# A nanobody against an anti-sigma factor antagonist

Our target is an anti-sigma factor antagonist from the Terrabacteria group.

Target sequence: MEVIQSIVQNVNVVRLAGDLDGNTAPGVQAQIMTLTSPNVKMILDMSGVSFMSSAGLRMLLVMYRTIMSQSGKVVLVGLSEDIRDTMLMTGFLDFFTYLETLDDGLKTFSL

Starting nanobody, numbered sequentially along the chain: QVQLQESGGGLVQAGGSLRLSCKASGILLSDNVPTWYRQAPGKERELVALILIDGLTETVDSVKGRFTISRDNVQNTVYLEMNNLKPEDTAVYYCNAYNVAIKILYWGQGTQVTVSS

Predicted starting complex, target first:
């Protein structure tokens, strides 16, 4: 699991590559938490994630809570069909804005 | 055969409390993500609360601080404790359970909650 952070137009772009499971999710969560701050703008790019377990769902929920508690905004991009369906069926998509591409995500924060 | 059976609905005055139960048979709720949804007349079904396999919970903003989801794996039952009920909480409440590994969604039949002003 790789976590690649960059800043694009004042947006924290965090790209994940690898499986998001019980072994990897705690480390990803810890890294994302170092990037949160009041009013943070974050895009979580999941285009490199082909598998997500219940531990991955937990990480996403904790991330959401932390960002929202600090008046931030997080957008998900690049969800695979399987991950999108899992999030839809569990009700998780009600908590997130999700878009197809990084460019779409950046447009949400731009202008 | 899999069944989710909701109970505990009814008529209650505004400010009151109810506890909904959803008992599962044919599956283990510990292997699933249980969720409560509600549907008011003429509206789409909306999420109320969810509980993850490891017990982490979340509720939607409109009920945050008033509703609590919980699970008893020994009794194979998920609960929704509803406090400080408002007339806008009037709906049919449904439980479901989603098994992430096999990608099957199970629905209950629903229980009516009516909150009078």
């Amino acid at each position: 699991m790789e976590v690649i952070q960059s800043i694009v137009q004042n947006v924290n772009v965090v790209r994940l590559a690898g499986d998001l499971d019980g072994n990897t999710a705690p480390g990803v969560q810890a890294q994302i938490m170092t990037l949160t701050s009041p009013n943070v703008k974050m895009i979580l790019d999941m285009s490199g994630v082909s598998f997500m377990s219940s531990a991955g769902l937990r990480m996403l929920l904790v991330m959401y809570r932390t960002i929202m508690s600090q008046s931030g905004k997080v957008v998900l991009v690049g969800l695979s069909e399987d991950i999108r369906d899992t999030m839809l069926m569990t009700g998780f998509l009600d908590f997130f804005t999700y878009l197809e591409t990084l460019d779409d995500g950046l447009k949400t924060f731009s202008l | 055969q899999v069944q989710l059976q909701e109970s505990g609905g009814g008529l209650v005055q505004a400010g009151g409390s109810l506890r909904l139960s959803c008992k599962a048979s044919g599956i283990l709720l510990s292997d699933n993500v249980p969720t409560w949804y509600r549907q008011a007349p003429g509206k789409e079904r909306e999420l109320v609360a969810l509980i993850l396999i490891d017990g982490l919970t979340e509720t939607v903003d409109s009920v945050k601080g008033r509703f609590t989801i919980s699970r008893d794996n020994v009794q194979n039952t998920v609960y929704l404790e509803m406090n400080n009920l408002k007339p806008e909480d009037t709906a049919v409440y449904y439980c479901n359970a989603y098994n992430v590994a096999i990608k099957i969604l199970y629905w209950g039949q629903g229980t009516q909650v009516t909150v009078s002003s």

Every structure and outcome here is a model's prediction, and none has been measured in an experiment.

## Leu56 and the CDR3 loop

We begin with glycine in place of the binder's Leu56, and the predicted call is a large loss of binding. In the parent, our best design so far, this CDR2 leucine lies against the target's Arg58, Leu61 and Arg65. Glycine has no side chain to offer them, and the variant settles into no reliable pose. This design seems to depend on the leucine's packing, so we keep it.

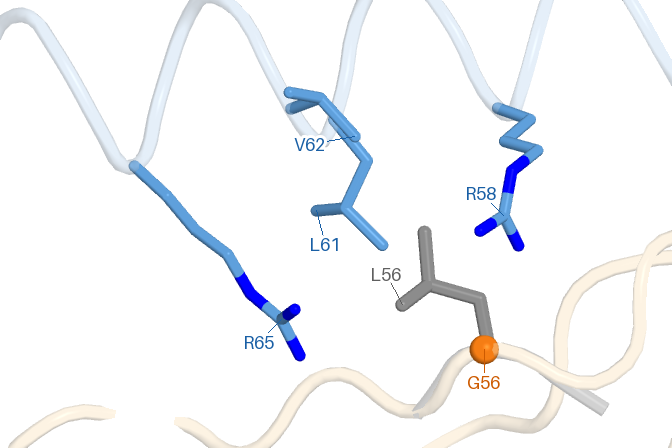
Glycine in place of Leu56, laid onto the parent's pose near the target's Arg58, Leu61, Val62 and Arg65, with the old side chain gray, the new residue orange and the target's residues blue. The close-ups each come from a single predicted structure, whose polar contacts are dashed; some don't hold up in repeat predictions, and the text doesn't count them.

Arginine in place of Lys103, in the binder's CDR3, leaves predicted binding about where it was. The lysine forms a salt bridge with the target's Asp82. Arginine keeps that bridge and also rests against the aspartate. Both supply a positive charge on a long arm, and the extra contact brings no evident benefit. Lysine stays.

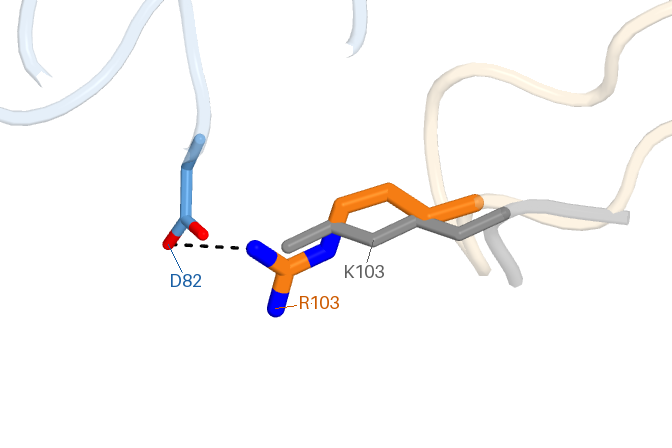
Arginine in place of Lys103, beside the target's Asp82.

Nearby in CDR3, tyrosine in place of Val100 likely disfavors complex formation. The valine sits against the target's Thr86, but with tyrosine the model cannot place the binder with confidence. We can only infer the reason: a large aromatic ring may not fit where a compact side chain does. We leave the valine alone.

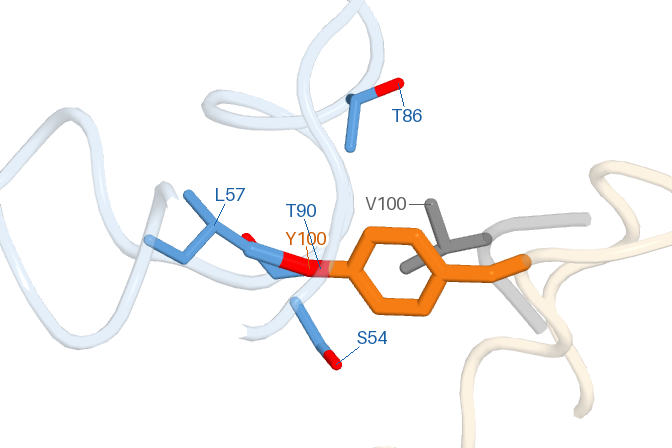
Tyrosine in place of Val100, with the target's Ser54, Leu57, Thr86 and Thr90.

## The CDR2 face

Should the binder carry aspartate in place of Ile53, its affinity for the target is predicted to rise sharply. The isoleucine leans on the target's Ser54, whereas the aspartate holds no steady contact at all. Elsewhere, the binder's Val100 gains a contact with the target's Ser53. That hardly explains so large a change. Perhaps a negative charge suits the neighborhood of the target's Arg58 better than a greasy side chain does. This variant becomes the parent.

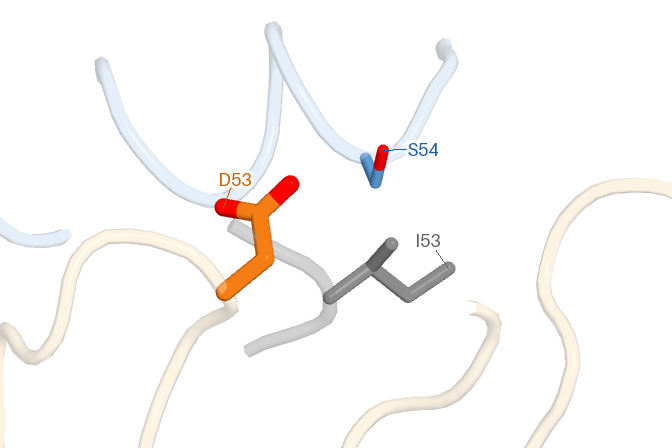
Aspartate in place of Ile53, near the target's Ser54.

With tryptophan in place of Leu56, interaction with the target is predicted to be strongly disfavored. The leucine in this parent touches the target's Leu61 and Arg65, while tryptophan touches Arg58 and Leu61. Now look at the rest of the binder. Asp53 gains a hydrogen bond to the target's Ser54, but Thr57 loses its backbone hydrogen bond to Arg65, Leu50 loses the target's Phe95, and Val100 loses Ser53. The binder's Lys64 also comes close to Arg65, positive against positive. The bulky ring appears to shift the whole interface, and we drop it.

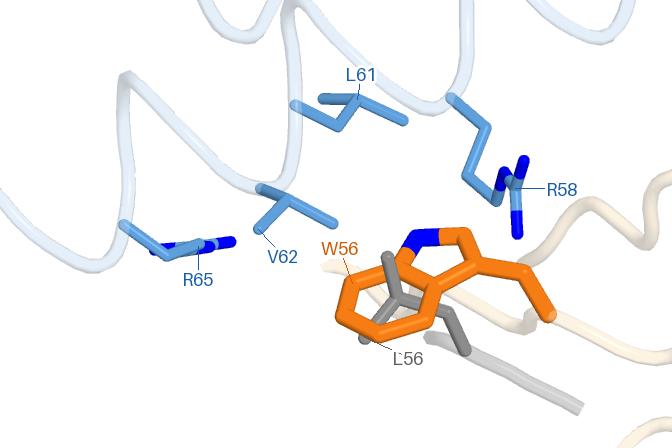
Tryptophan in place of Leu56, with the target's Arg58, Leu61, Val62 and Arg65.

Tyrosine in place of Leu50 likely makes the nanobody a much looser binder than the parent. This CDR2 leucine nestles against two of the target's aromatic residues, Phe92 and Phe95, and the tyrosine variant finds no dependable pose. Aromatic rings can pair well, but they need room, and a buried hydroxyl needs a partner. Either could be the trouble here. Leucine remains.

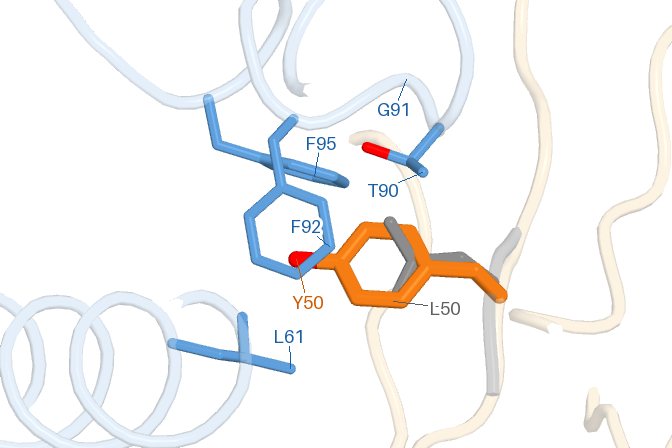
Tyrosine in place of Leu50, laid onto the parent's pose among the target's Leu61, Thr90, Gly91, Phe92 and Phe95.

## Around the target's Thr90 and Arg58

Now take phenylalanine in place of the binder's Tyr98, in CDR3. The predicted call is reduced binding. Both rings lie against the target's Thr86, Met89 and Thr90, and the variant even adds a hydrogen bond from the binder's Lys103 to Thr86. So the contacts don't explain the loss. The two side chains differ only by a hydroxyl, which suggests that it contributes something, and we keep the tyrosine.

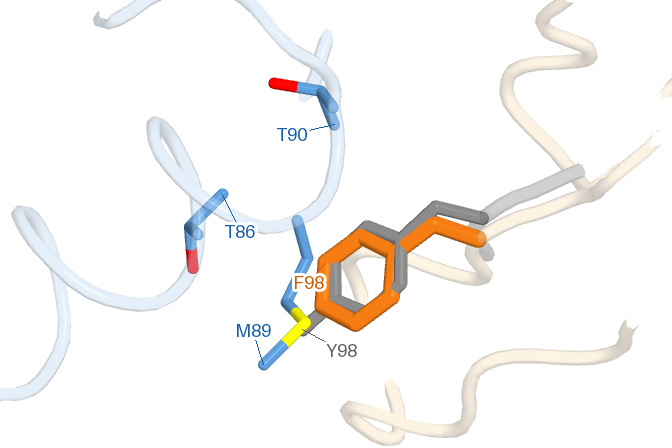
Phenylalanine in place of Tyr98, against the target's Thr86, Met89 and Thr90.

Asparagine in place of Asp54, in the parent's CDR2, leaves modelled binding essentially unchanged. The aspartate both rests on the target's Arg58 and forms a salt bridge with it. Neutral asparagine keeps only the packing. But watch the binder's neighboring Asp53: it now lies against Arg58 and takes over the bridge. One acid apparently covers for the other. With nothing gained, Asp54 stays.

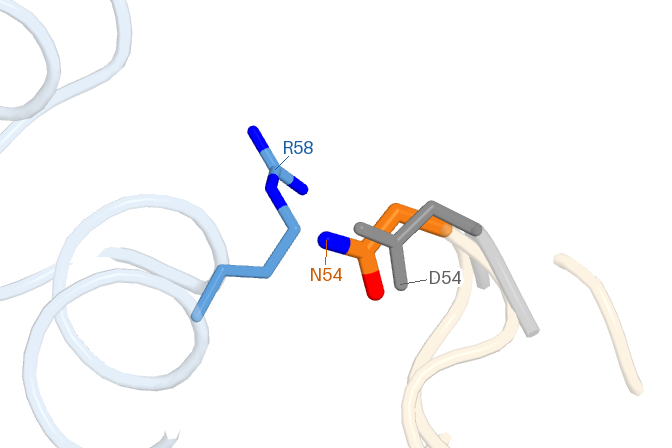
Asparagine in place of Asp54, beside the target's Arg58.

Over in CDR1, threonine in place of Val33 likely disfavors complex formation. The two residues have nearly the same shape, and both touch the target's Thr90. The binder's Thr35 also gains a hydrogen bond to the backbone of Thr90, so the contacts offer no clear cause. Trading a methyl for a hydroxyl may cost something in this particular parent. We hold on to valine.

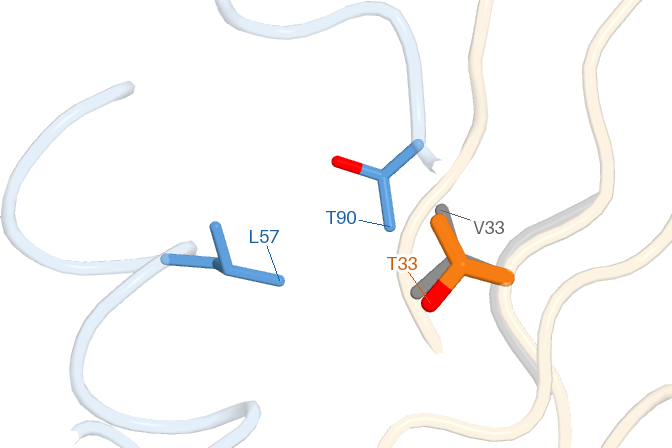
Threonine in place of Val33, with the target's Leu57 and Thr90.

## Opposite the target's Leu61 and Arg65

Should the binder carry valine in place of Leu56, its predicted affinity falls steeply. Leucine sits firmly against the target's Leu61 and Arg65, while valine, a carbon shorter, only grazes them. In this parent, being hydrophobic is evidently not enough, and leucine's reach or shape seems to matter. The replacement is set aside.

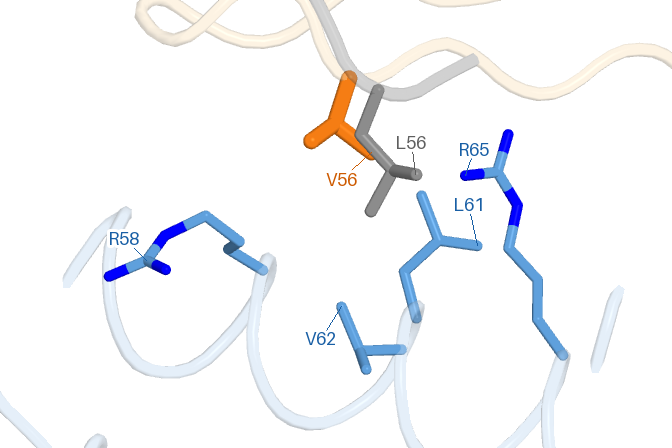
Valine in place of Leu56, with the target's Arg58, Leu61, Val62 and Arg65.

With leucine in place of the binder's Glu58, interaction with the target is predicted to be favored. This CDR2 glutamate makes a salt bridge with the target's Arg65, but it also lies against Leu61 and Phe95, which are oily company for a charge. Leucine gives up the bridge, keeps those two neighbors, and adds packing against Tyr64, Arg65 and Phe92. The binder's Leu50 also picks up the target's Gly91. Filling this largely hydrophobic patch appears to be worth more than the ion pair. This is our new parent.

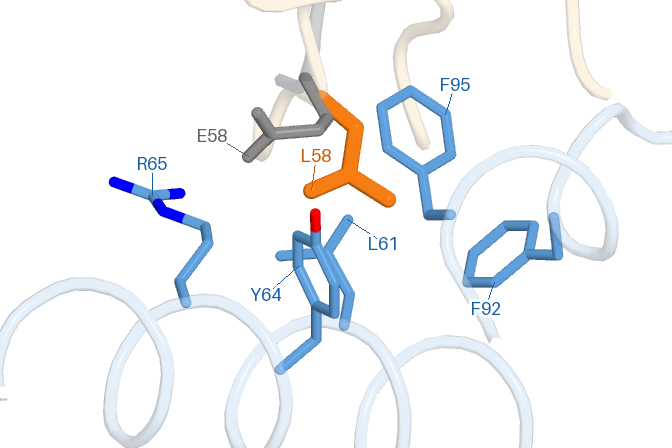
Leucine in place of Glu58, among the target's Leu61, Tyr64, Arg65, Phe92 and Phe95.

## CDR3 and the target's Asp82-to-Thr90 helix

We return to arginine in place of Lys103, which likely makes a much looser binder than the present parent. The lysine now only brushes the target's Asp82, and arginine makes both a close contact and a salt bridge there. Across the interface, however, the binder's Leu58 loses its contact with the target's Arg65. Engaging Asp82 may tilt this design away from its new packing, though one lost contact is a thin explanation. A replacement that was neutral earlier is costly here, and lysine stays.

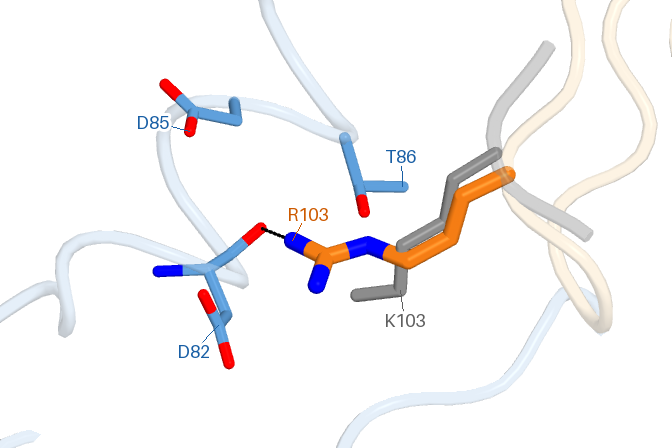
Arginine in place of Lys103, with the target's Asp82, Asp85 and Thr86.

Next we look at asparagine in place of the binder's Tyr98, and the prediction is greatly reduced binding. The tyrosine spans the target's Thr86, Met89 and Thr90, and with small, polar asparagine no convincing pose emerges. Phenylalanine kept the ring and cost less, so this position seems to want both the broad ring and its hydroxyl. Tyrosine is retained.

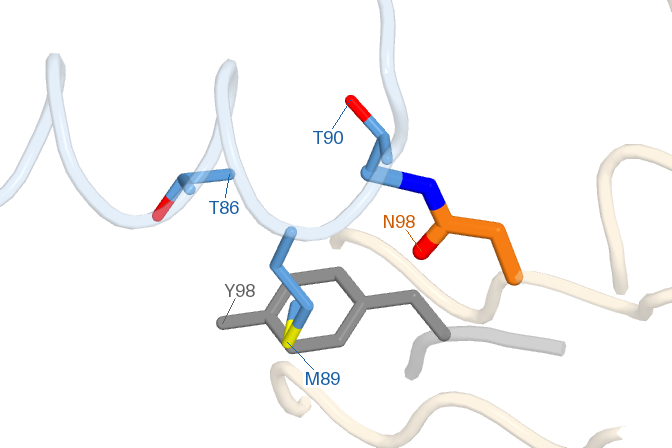
Asparagine in place of Tyr98, with the target's Thr86, Met89 and Thr90.

## Contacts from CDR2 and CDR1

Methionine in place of the parent's Leu58 leaves predicted binding about level. Like leucine, it touches the target's Leu61, Tyr64, Phe92 and Phe95, although it misses Arg65. The patch seems content with either medium-sized hydrophobic side chain, and we continue with leucine.

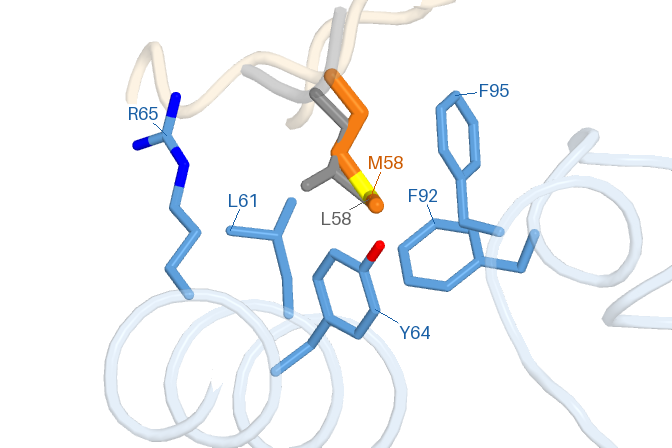
Methionine in place of Leu58, among the target's Leu61, Tyr64, Arg65, Phe92 and Phe95.

Glycine in place of Leu56, tried in this parent, likely favors complex formation. The leucine here lies against the target's Arg58 and Leu61. Glycine scarcely reaches Leu61, but the binder's Leu52 gains a contact with the target's Leu57.

Remember that this same replacement was predicted to be very damaging in the starting design. Since then, the binder has acquired Asp53 and Leu58. Plausibly Leu58 now anchors this region, so the side chain at 56 can go and the loop can settle differently. No step separates its role from that of Asp53, though. We carry the glycine forward.

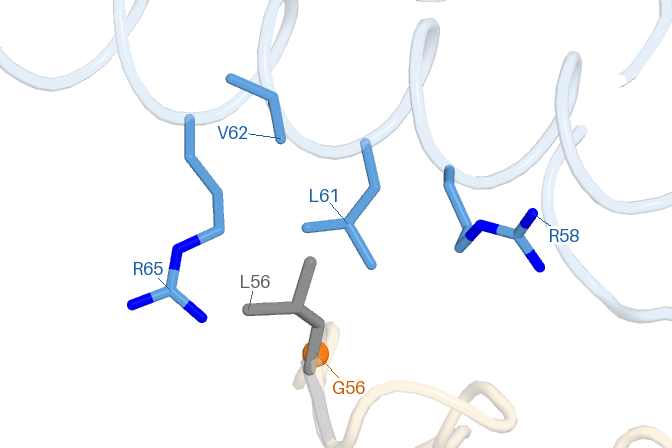
Glycine in place of Leu56, with the target's Arg58, Leu61, Val62 and Arg65.

Should this parent carry threonine in place of Val33, its affinity is expected to hold roughly steady. As before, either residue touches the target's Thr90, and the binder's Thr35 gains a hydrogen bond to that residue's backbone. This time the framework's Leu47 also loses the target's Gly91. The contacts don't tell us why the earlier penalty disappears. Threonine helps in neither setting, so valine stays.

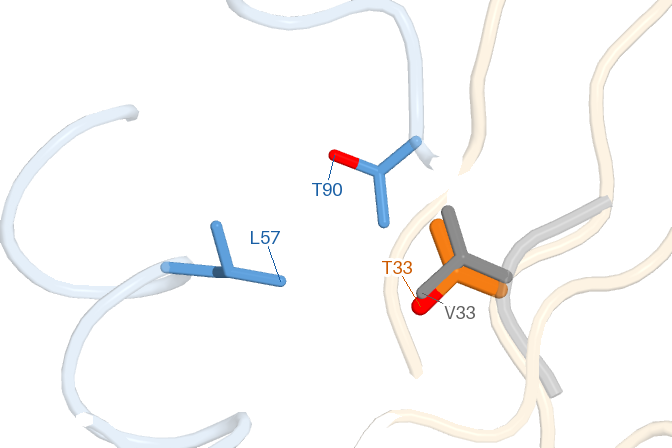
Threonine in place of Val33, near the target's Leu57 and Thr90.

## What this target wants

The best design carries aspartate in place of Ile53, glycine in place of Leu56 and leucine in place of Glu58. It is predicted to bind far better than the starting nanobody, with a confidently modelled interface.

Final sequence: QVQLQESGGGLVQAGGSLRLSCKASGILLSDNVPTWYRQAPGKERELVALILDDGGTLTVDSVKGRFTISRDNVQNTVYLEMNNLKPEDTAVYYCNAYNVAIKILYWGQGTQVTVSS

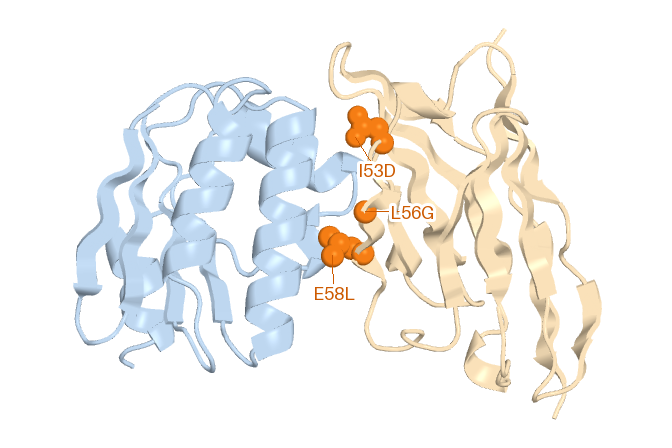
The whole final complex, with the target pale blue, the binder pale orange and the side chains that differ from the start shown as orange spheres.

The predictions favor hydrophobic cover for the target's Leu61, Tyr64, Phe92 and Phe95. The binder provides it with Leu50, Leu52 and leucine or methionine at 58, supported by the framework's Leu47 and Val60. Beside that patch, they favor an acid within reach of the target's Arg58: in the final model the binder's Asp53 makes the salt bridge, with Asp54 packed alongside. The binder's Thr57 holds a backbone hydrogen bond to the target's Arg65.

Along the target's Thr86, Met89 and Thr90, the predictions favor tyrosine at binder position 98, flanked by compact valines at 33 and 100. Lysine at 103 is the safer partner for the target's Asp82.

They argue against tyrosine at binder positions 50 and 100, tryptophan or valine at 56, and losing the ring or hydroxyl at 98. Glycine at 56 is favored only in the design that already has Asp53 and Leu58. And they warn against choosing a residue for its salt bridge alone, since giving one up at 58 improves predicted binding, while gaining one at 103 can accompany a large loss.